Researcher: How does a nanobody grip a site where exposed hydrophobic side chains lie among acidic loops? The target is the bacterial flagellar assembly factor FliW.

Target sequence: MSDEATTIEDKTIRFPGGIPGFPQLERFVLVEVAPDSPFHELRSLDDPDVAMLVTVPWLFFPDYAPEIPEEDRVELGIERPEDATVFTTVSFDPDDENALILNLLGPFVVNVAERVGRQLVLADSDYPARARVELAAT

Starting nanobody: QVQLQESGGGLVQPGGSLRLSCAASGSDVAYSGVGWYRQAPGKQREPVAISLIAIDIYYAEPVKGRFTISRDNAQNKVYLQMNSLKPEDTAVYYCWLFDYVKNRPSWGQGTQVTVSS

In silico complex, binder last:
């Protein structure tokens, strides 16, 4: 068995209506940055200049509990918990290489089996768009 | 209410192995993200291994290739197999569960692992 049978079509995630700031970009691929890395690149197939780094938010904020609105669950076809996964954008602080910044206000929710997702805005929450976490040091 | 009970910790020599077990009640492991975190004396709690239903398993870099997380949905348990243990692995290990149905995290009380020559 090898990964040779995996194609770009098998990795494509559709975002109907695009994502905030990019309403025309509906097709993305999730690419590992390195084997077994907690970071992935979400790359647009519609615009090669659009890519963002994403991660699993619970790695850094284990108490994160975003409420996914019912309308979004229904639109994404999420009927059971295993139908969905959540990730957020992440960046490194340009002034502190030992800090990460996650967008906890705007998580991506993906139905894995249907390969469809949406970036939410959790407007009714107190989650920050720039949640800072210092990496373990010393 | 959700309860997580860890077991399997203890004292072990460098190079040895331990298997941690976490018995869950009040949540279904089958519908939860699960993981193990650890906290060494004087340090912050850090992720060790996290298994979410819909994506790959994450292992912290110092434990890759040595630790394996697994779950038994039928028995509602989570495991951490720890091989080739090093003194640096000495910590309290915490079971973590995020119940996707209830949208809530839960923590165990921790089990001590001590690796000493």
């Amino acid at each position: 068995m090898s990964d040779e049978a995996t194609t770009i079509e098998d990795k494509t995630i559709r975002f109907p209506g695009g994502i905030p700031g990019f309403p025309q970009l509906e097709r993305f691929v999730l690419v590992e940055v390195a084997p077994d890395s907690p970071f992935h690149e979400l790359r647009s197939l519609d615009d090669p200049d659009v890519a963002m780094l994403v991660t699993v938010p619970w790695l850094f904020f284990p108490d994160y509990a975003p409420e996914i609105p019912e309308e979004d669950r229904v639109e994404l076809g999420i009927e059971r918990p295993e139908d969905a996964t959540v990730f957020t954008t992440v960046s490194f602080d340009p002034d502190d290489e030992n800090a990460l910044i996650l967008n906890l206000l705007g998580p991506f929710v993906v139905n894995v089996a249907e390969r469809v997702g949406r970036q939410l805005v959790l407007a009714d929450s107190d989650y920050p768009a720039r949640a800072r976490v210092e990496l373990a040091a010393t | 209410q959700v309860q997580l009970q860890e077991s399997g910790g203890g004292l072990v020599q460098p190079g040895g192995s331990l298997r941690l077990s976490c018995a869950a009640s009040g949540s279904d492991v089958a519908y939860s993200g699960v993981g193990w975190y650890r906290q060494a004396p004087g340090k912050q709690r850090e992720p060790v291994a996290i298994s979410l239903i819909a994506i790959d398993i994450y292992y912290a870099e110092p434990v890759k290739g040595r630790f394996t997380i697994s779950r038994d949905n039928a028995q509602n348990k989570v495991y951490l197999q720890m091989n080739s243990l090093k003194p640096e692995d000495t910590a309290v290990y915490y079971c973590w569960l995020f119940d996707y149905v209830k949208n809530r995290p839960s923590w165990g009380q921790g089990t001590q692992v001590t690796v000493s020559s």

Modeller: It needs to cover the greasy surface while leaving charged groups water or a polar partner. Every structure and outcome here is computed, with no affinity measured. Numbering runs sequentially along each chain, without an antibody scheme.

Researcher: In CDR2, Ile50 rests against the target's Leu59. What does I50F do?

Modeller: The modelled interface deteriorates sharply. No reliable pose emerges, perhaps because the ring is too bulky for that space.

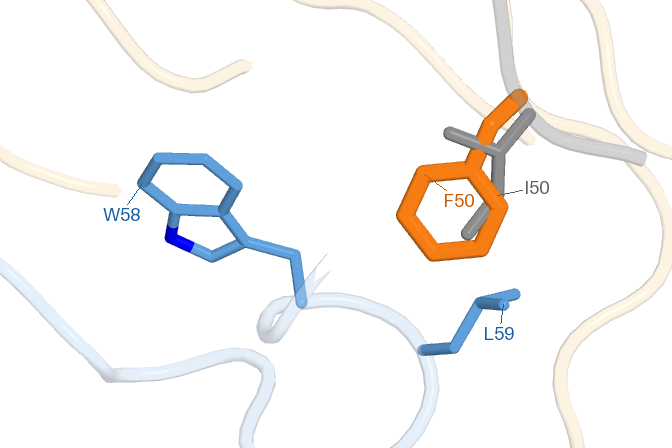
I50F beside target Trp58 and Leu59, with the old side chain gray, the new one orange and target residues blue. In every panel, a dashed line is a polar contact in that particular model; the text follows the consensus of the predictions, so the two can differ.

Researcher: And Y58R+F98L? The binder's Tyr58 contacts target Pro38 and Leu59, while Phe98 in CDR3 contacts target Trp58 and Ala65.

Modeller: By the model, binding is far less likely. The nanobody has no dependable placement. Lost aromatic packing is a plausible cause, though either mutation could be responsible.

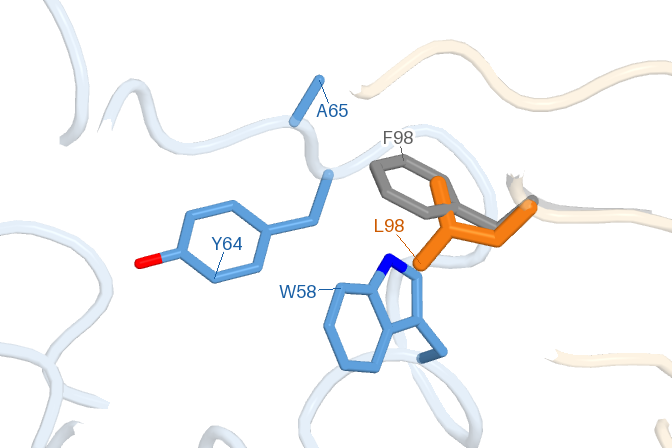
F98L with target Trp58, Tyr64 and Ala65.

Researcher: Tyr31 in CDR1 lies against target Pro81 and Glu82. What about Y31T?

Modeller: The modelled interface improves, making this the best design so far. Threonine only grazes Glu82, so the contacts don't explain the gain.

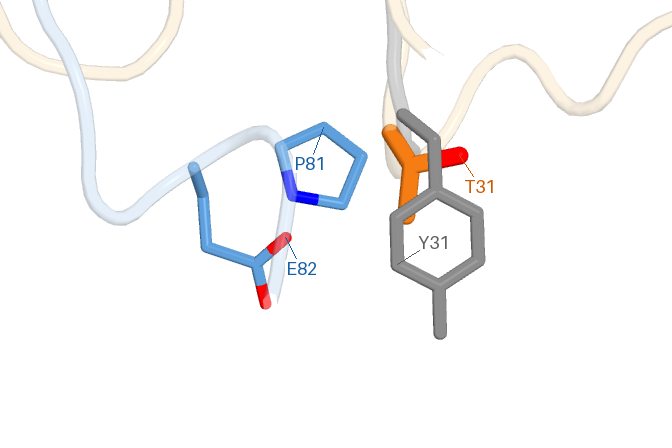
Y31T with target Pro81 and Glu82.

Researcher: Suppose we add Y58L+F98T, replacing the rings that meet target Pro38 and Leu59, and Trp58 and Ala65, respectively.

Modeller: That design is much less likely to bind, by the model, and lacks a trustworthy pose. Again, at least one ring appears to matter.

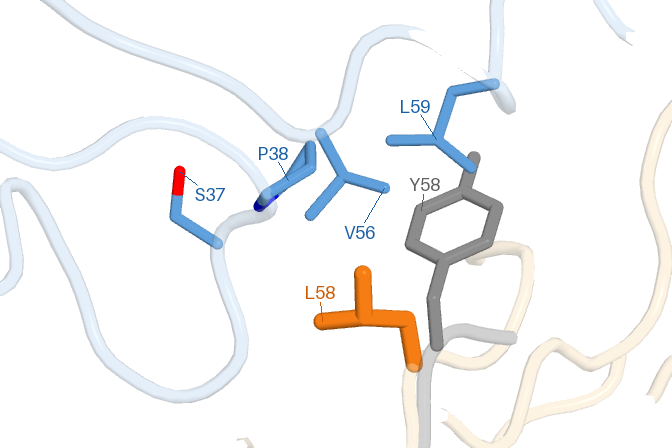
Y58L with target Ser37, Pro38, Val56 and Leu59.

Researcher: What about T31D+A54N? Thr31 grazes target Glu82, and Ala54 in CDR2 brushes target Glu82, Ala84, Thr85 and Val112.

Modeller: The modelled interface improves, and both mutations carry forward. Asp31 just reaches target Pro81, while Asn54 lies against Glu82 and hydrogen-bonds to its backbone. That bond may help, but this pair cannot assign the credit.

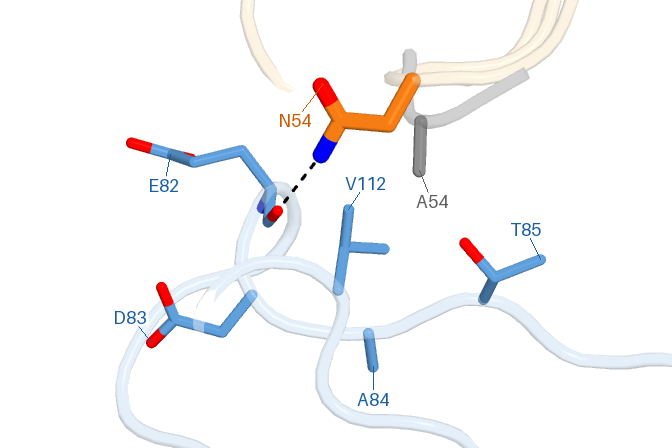
A54N with target Glu82, Asp83, Ala84, Thr85 and Val112.

Researcher: The neighbouring Ile53 contacts target Pro81 and Glu82. How does I53P fare?

Modeller: Binding becomes less likely, by the model, so Ile53 stays. Proline scarcely meets Glu82, and Asn54 loses its backbone bond, although the binder's Tyr100 gains contact with Glu82. Proline's rigid ring may reshape CDR2.

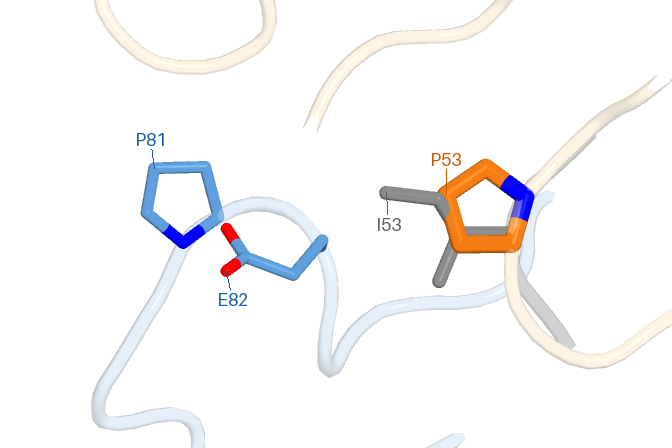
I53P with target Pro81 and Glu82.

Researcher: And L52T+V101I? Leu52 in CDR2 sits against target Trp58, and Val101 in CDR3 brushes target Pro81.

Modeller: The modelled interface deteriorates greatly. Thr52 holds no steady contact, and Ile101 still only brushes Pro81. The pose shifts, separating binder Ile55 from target Thr85 and binder Tyr58 from target Leu59. Lost hydrophobic cover on Trp58 may contribute.

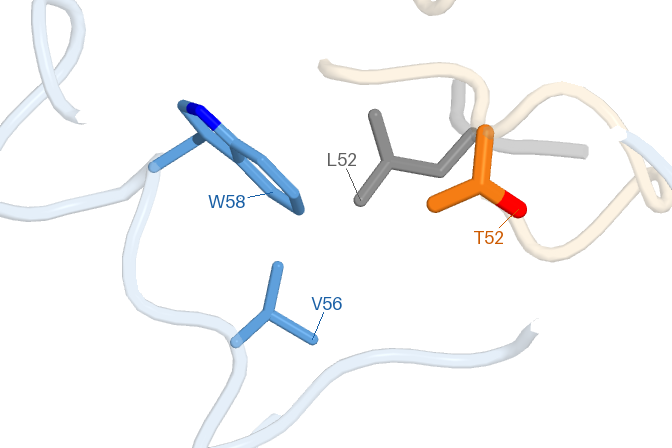
L52T with target Val56 and Trp58.

Researcher: Ile55 in CDR2 touches target Thr85. What happens with I55L?

Modeller: The modelled interface holds level, and Ile55 is retained. Leucine keeps the contact, presumably because its size and greasiness are similar. Elsewhere, binder Asp56 nears the like-charged target Glu32, and binder Lys64 loses its bond to the backbone of target Asp36.

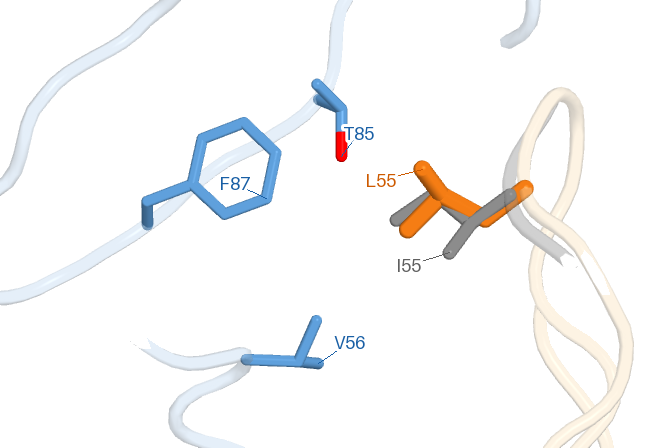
I55L with target Val56, Thr85 and Phe87.

Researcher: What of F98V+N103I in CDR3? Phe98 meets target Trp58 and Ala65. Asn103 hydrogen-bonds to target Glu67 and the backbone of Ala65 and Pro66.

Modeller: The model makes binding far less likely. Val98 keeps Trp58, and Ile103 touches target Trp58, Pro66 and Ile68, but its side chain cannot hydrogen-bond. The pose moves, and binder Trp96 loses its packing against target Pro62. The lost ring and bonds may have positioned the loop.

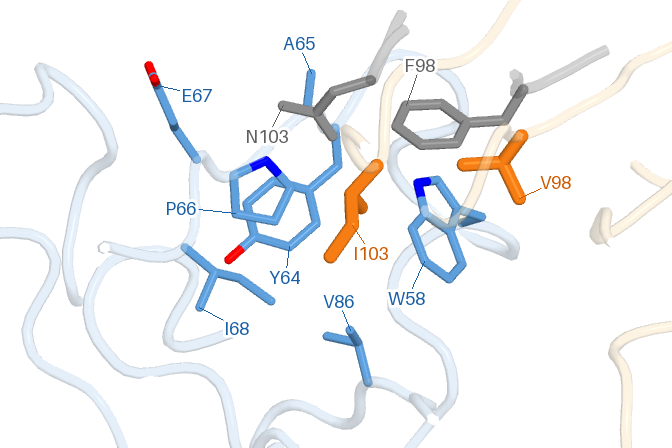
F98V+N103I with target Trp58, Ala65, Pro66, Glu67 and Ile68.

Researcher: And N103D alone, changing that same partner of target Ala65, Pro66 and Glu67?

Modeller: The modelled interface deteriorates markedly. Asp103 touches Glu67 and forms a salt bridge with target Arg73, but the backbone bonds vanish. Aspartate lacks the amide's hydrogen-bond donor, and the salt bridge apparently cannot compensate.

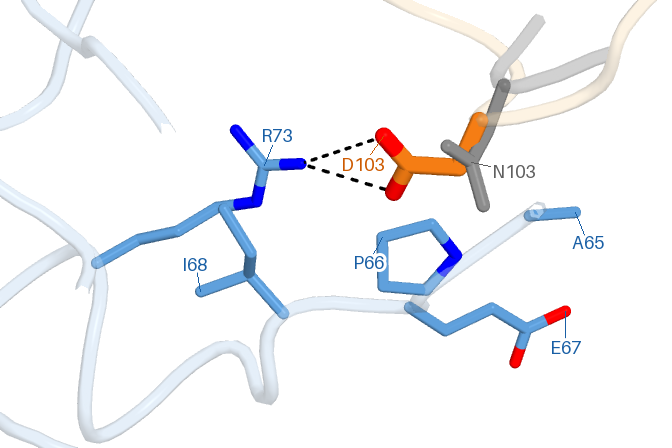
N103D with target Ala65, Pro66, Glu67, Ile68 and Arg73.

Researcher: Asp31 grazes target Pro81, and Ile53 contacts target Pro81 and Glu82. What does D31T+I53P give?

Modeller: A design more likely to bind, by the model, and the best design so far. Binder Thr31, Pro53 and Tyr100 all settle against Glu82, although Asn54 loses its backbone bond and Ile55 leaves target Thr85. Only position 31 differs from the earlier proline design, so threonine suits this context better than aspartate, perhaps by avoiding repulsion from Glu82.

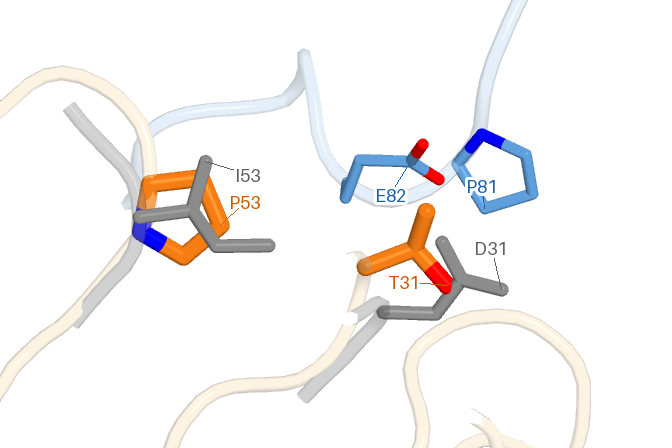
D31T+I53P with target Pro81 and Glu82.

Researcher: From there, what about L52F+Y100H? Leu52 touches target Trp58, and Tyr100 in CDR3 covers target Pro81 and Glu82.

Modeller: The modelled interface deteriorates steeply. Phe52 reaches target Val56 as well as Trp58, while His100 keeps only Pro81. Crowding at 52 or reduced cover at 100 could be responsible.

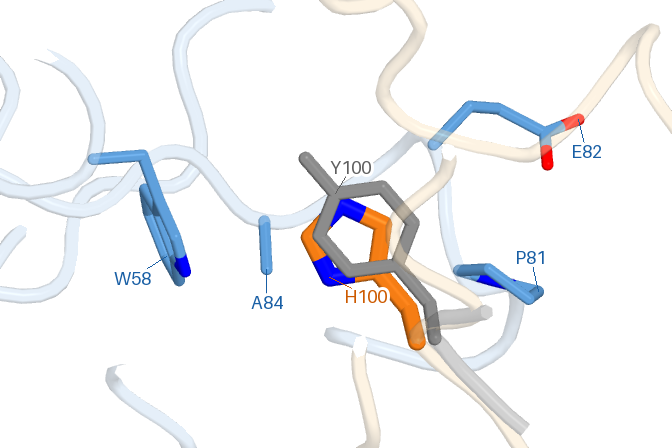
Y100H with target Trp58, Pro81, Glu82 and Ala84.

Researcher: Asn54 now rests on target Val112. What if N54A restores alanine?

Modeller: Binding is much less likely, by the model. Ala54 only skims target Glu82, Ala84 and Thr85, and binder Tyr100 comes off Glu82. Asparagine therefore matters even without its backbone bond, possibly by supporting nearby packing.

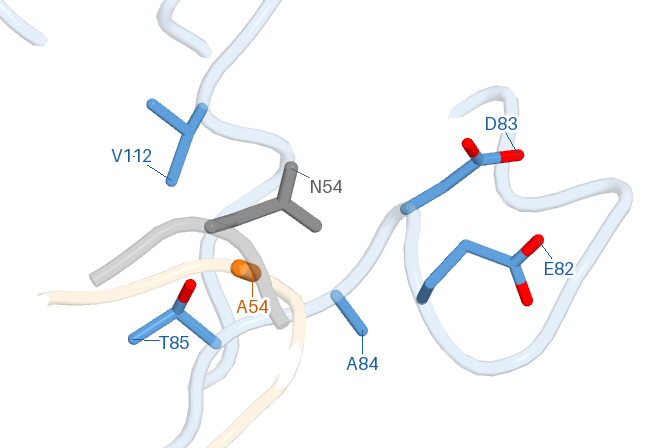
N54A with target Glu82, Asp83, Ala84, Thr85 and Val112.

Researcher: And N103K+P105N? Asn103 bonds to the target backbone at Ala65 and Pro66, and Pro105, also in CDR3, lies against target Asp63.

Modeller: The modelled interface deteriorates severely, leaving no credible pose. The pair removes both a short amide and a backbone constraint, which may unsettle CDR3.

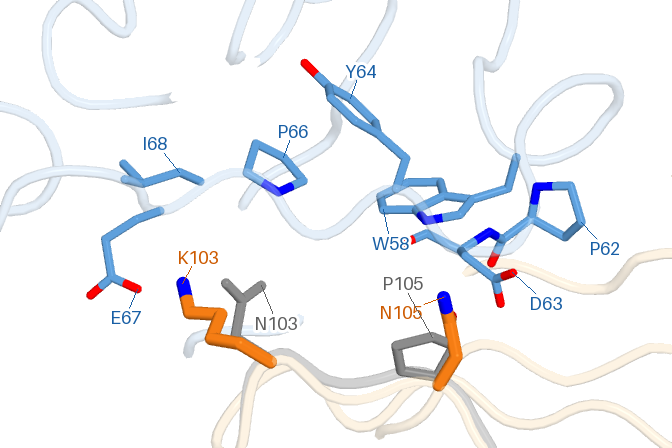
N103K+P105N with target Pro62, Asp63, Pro66 and Glu67.

Researcher: What about P105R alone, at that contact with target Asp63?

Modeller: By the model, this design is far less likely to bind. Its placement is too uncertain to read contacts from. Proline's shape may count for more than an opposite charge beside Asp63.

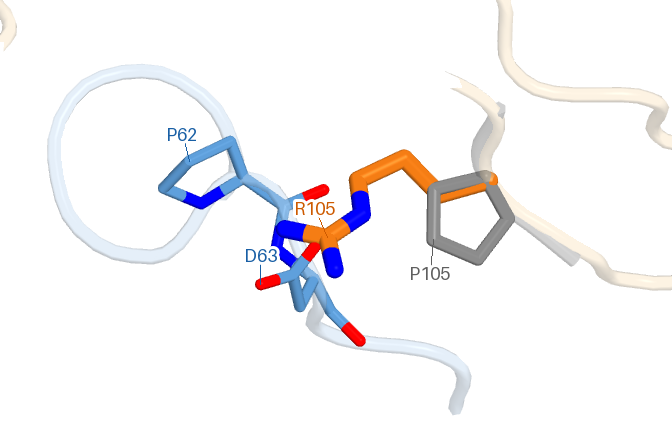
P105R with target Pro62 and Asp63.

Researcher: Thr31 meets target Glu82, and Asn54 meets target Val112. How does T31Y+N54I do?

Modeller: The modelled interface deteriorates sharply, with no convincing pose. Earlier designs favor threonine over tyrosine at 31 and asparagine over alanine at 54, so both mutations may contribute.

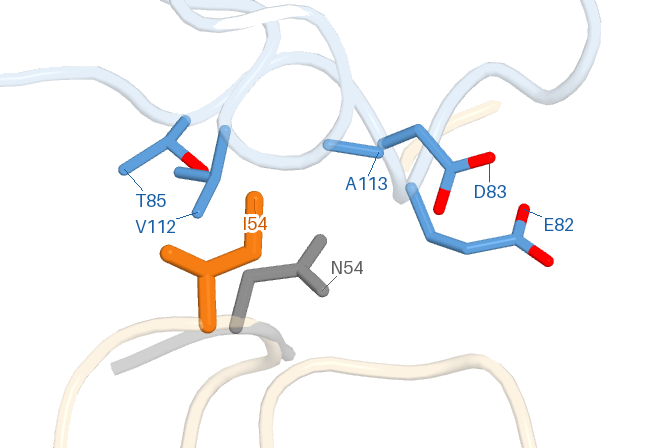
N54I with target Glu82, Asp83, Thr85, Val112 and Ala113.

Researcher: And V101Y+N103T? Val101 brushes target Pro81, and Asn103 holds the target backbone at Ala65 and Pro66.

Modeller: Binding is about as likely as before, by the model, and neither mutation is kept. Tyr101 lies against target Pro81 and Glu82 and hydrogen-bonds to the latter. Thr103 touches target Ala65 and Glu67 without the backbone bonds. A gain may offset a loss, or threonine may simply be tolerated.

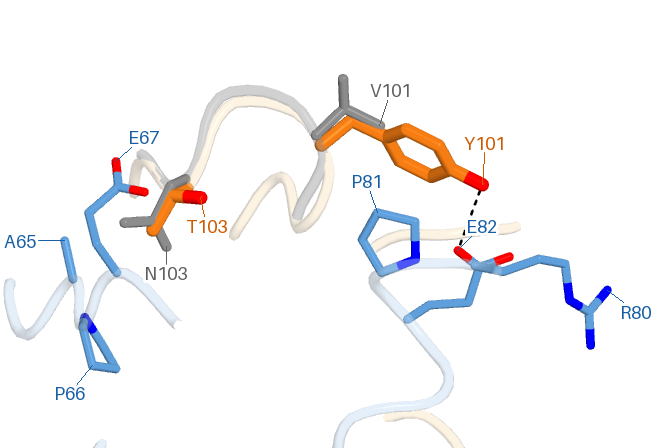
V101Y+N103T with target Ala65, Pro66, Glu67, Pro81 and Glu82.

Researcher: What does L52V+N103Y do? Leu52 rests on target Trp58, and Asn103 makes those same backbone bonds.

Modeller: The modelled interface deteriorates greatly. Val52 contacts target Val56 instead, and Tyr103 lies along target Pro66, Glu67 and Ile68 without the bonds. Binder Asn54 gains hydrogen bonds to target Glu82 and Thr85, while Tyr100 leaves Glu82. The new contacts apparently cannot replace the old ones.

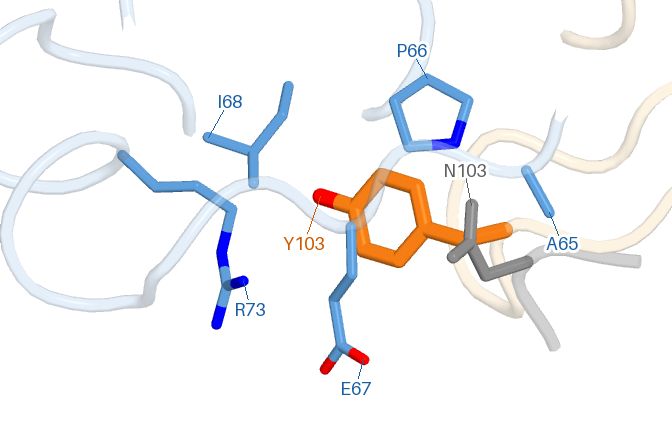
N103Y with target Ala65, Pro66, Glu67, Ile68 and Arg73.

Researcher: Which design is best overall?

Modeller: The one carrying Y31T+I53P+A54N. By the model, it is far more likely to bind than the start, and its interface is confidently predicted.

Its sequence: QVQLQESGGGLVQPGGSLRLSCAASGSDVATSGVGWYRQAPGKQREPVAISLPNIDIYYAEPVKGRFTISRDNAQNKVYLQMNSLKPEDTAVYYCWLFDYVKNRPSWGQGTQVTVSS

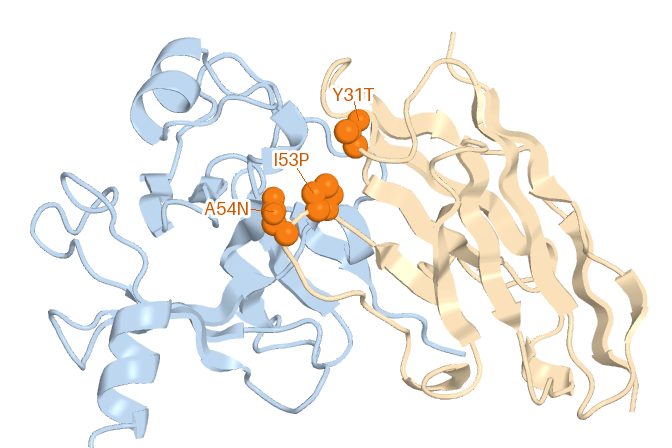
The whole final complex, with the target pale blue, the binder pale orange and the side chains of Y31T+I53P+A54N as orange spheres.

Researcher: So what does this target want from a binder?

Modeller: The predictions favor hydrophobic cover over target Trp58, Leu59 and Pro62, supplied by binder Ile50 and Leu52 and the aromatic Tyr58, Trp96 and Phe98. The framework's Tyr37, Pro47 and Trp107 join in, though no mutation tests them.

Around that core, they favor neutral side chains on the binder: Thr31, Pro53 and Tyr100 against target Glu82, asparagine at 54, and Pro105 against target Asp63. Position 103 suits an amide that can bond to the target backbone, although threonine is tolerated alongside Tyr101.

They argue against a ring at 50, replacing both aromatics at 58 and 98, aspartate at 103 and arginine at 105. Every design replacing Leu52 also fares poorly, though always with a second mutation. Positions 31 and 53 are best chosen together, since Pro53 is favored with Thr31 and disfavored with Asp31.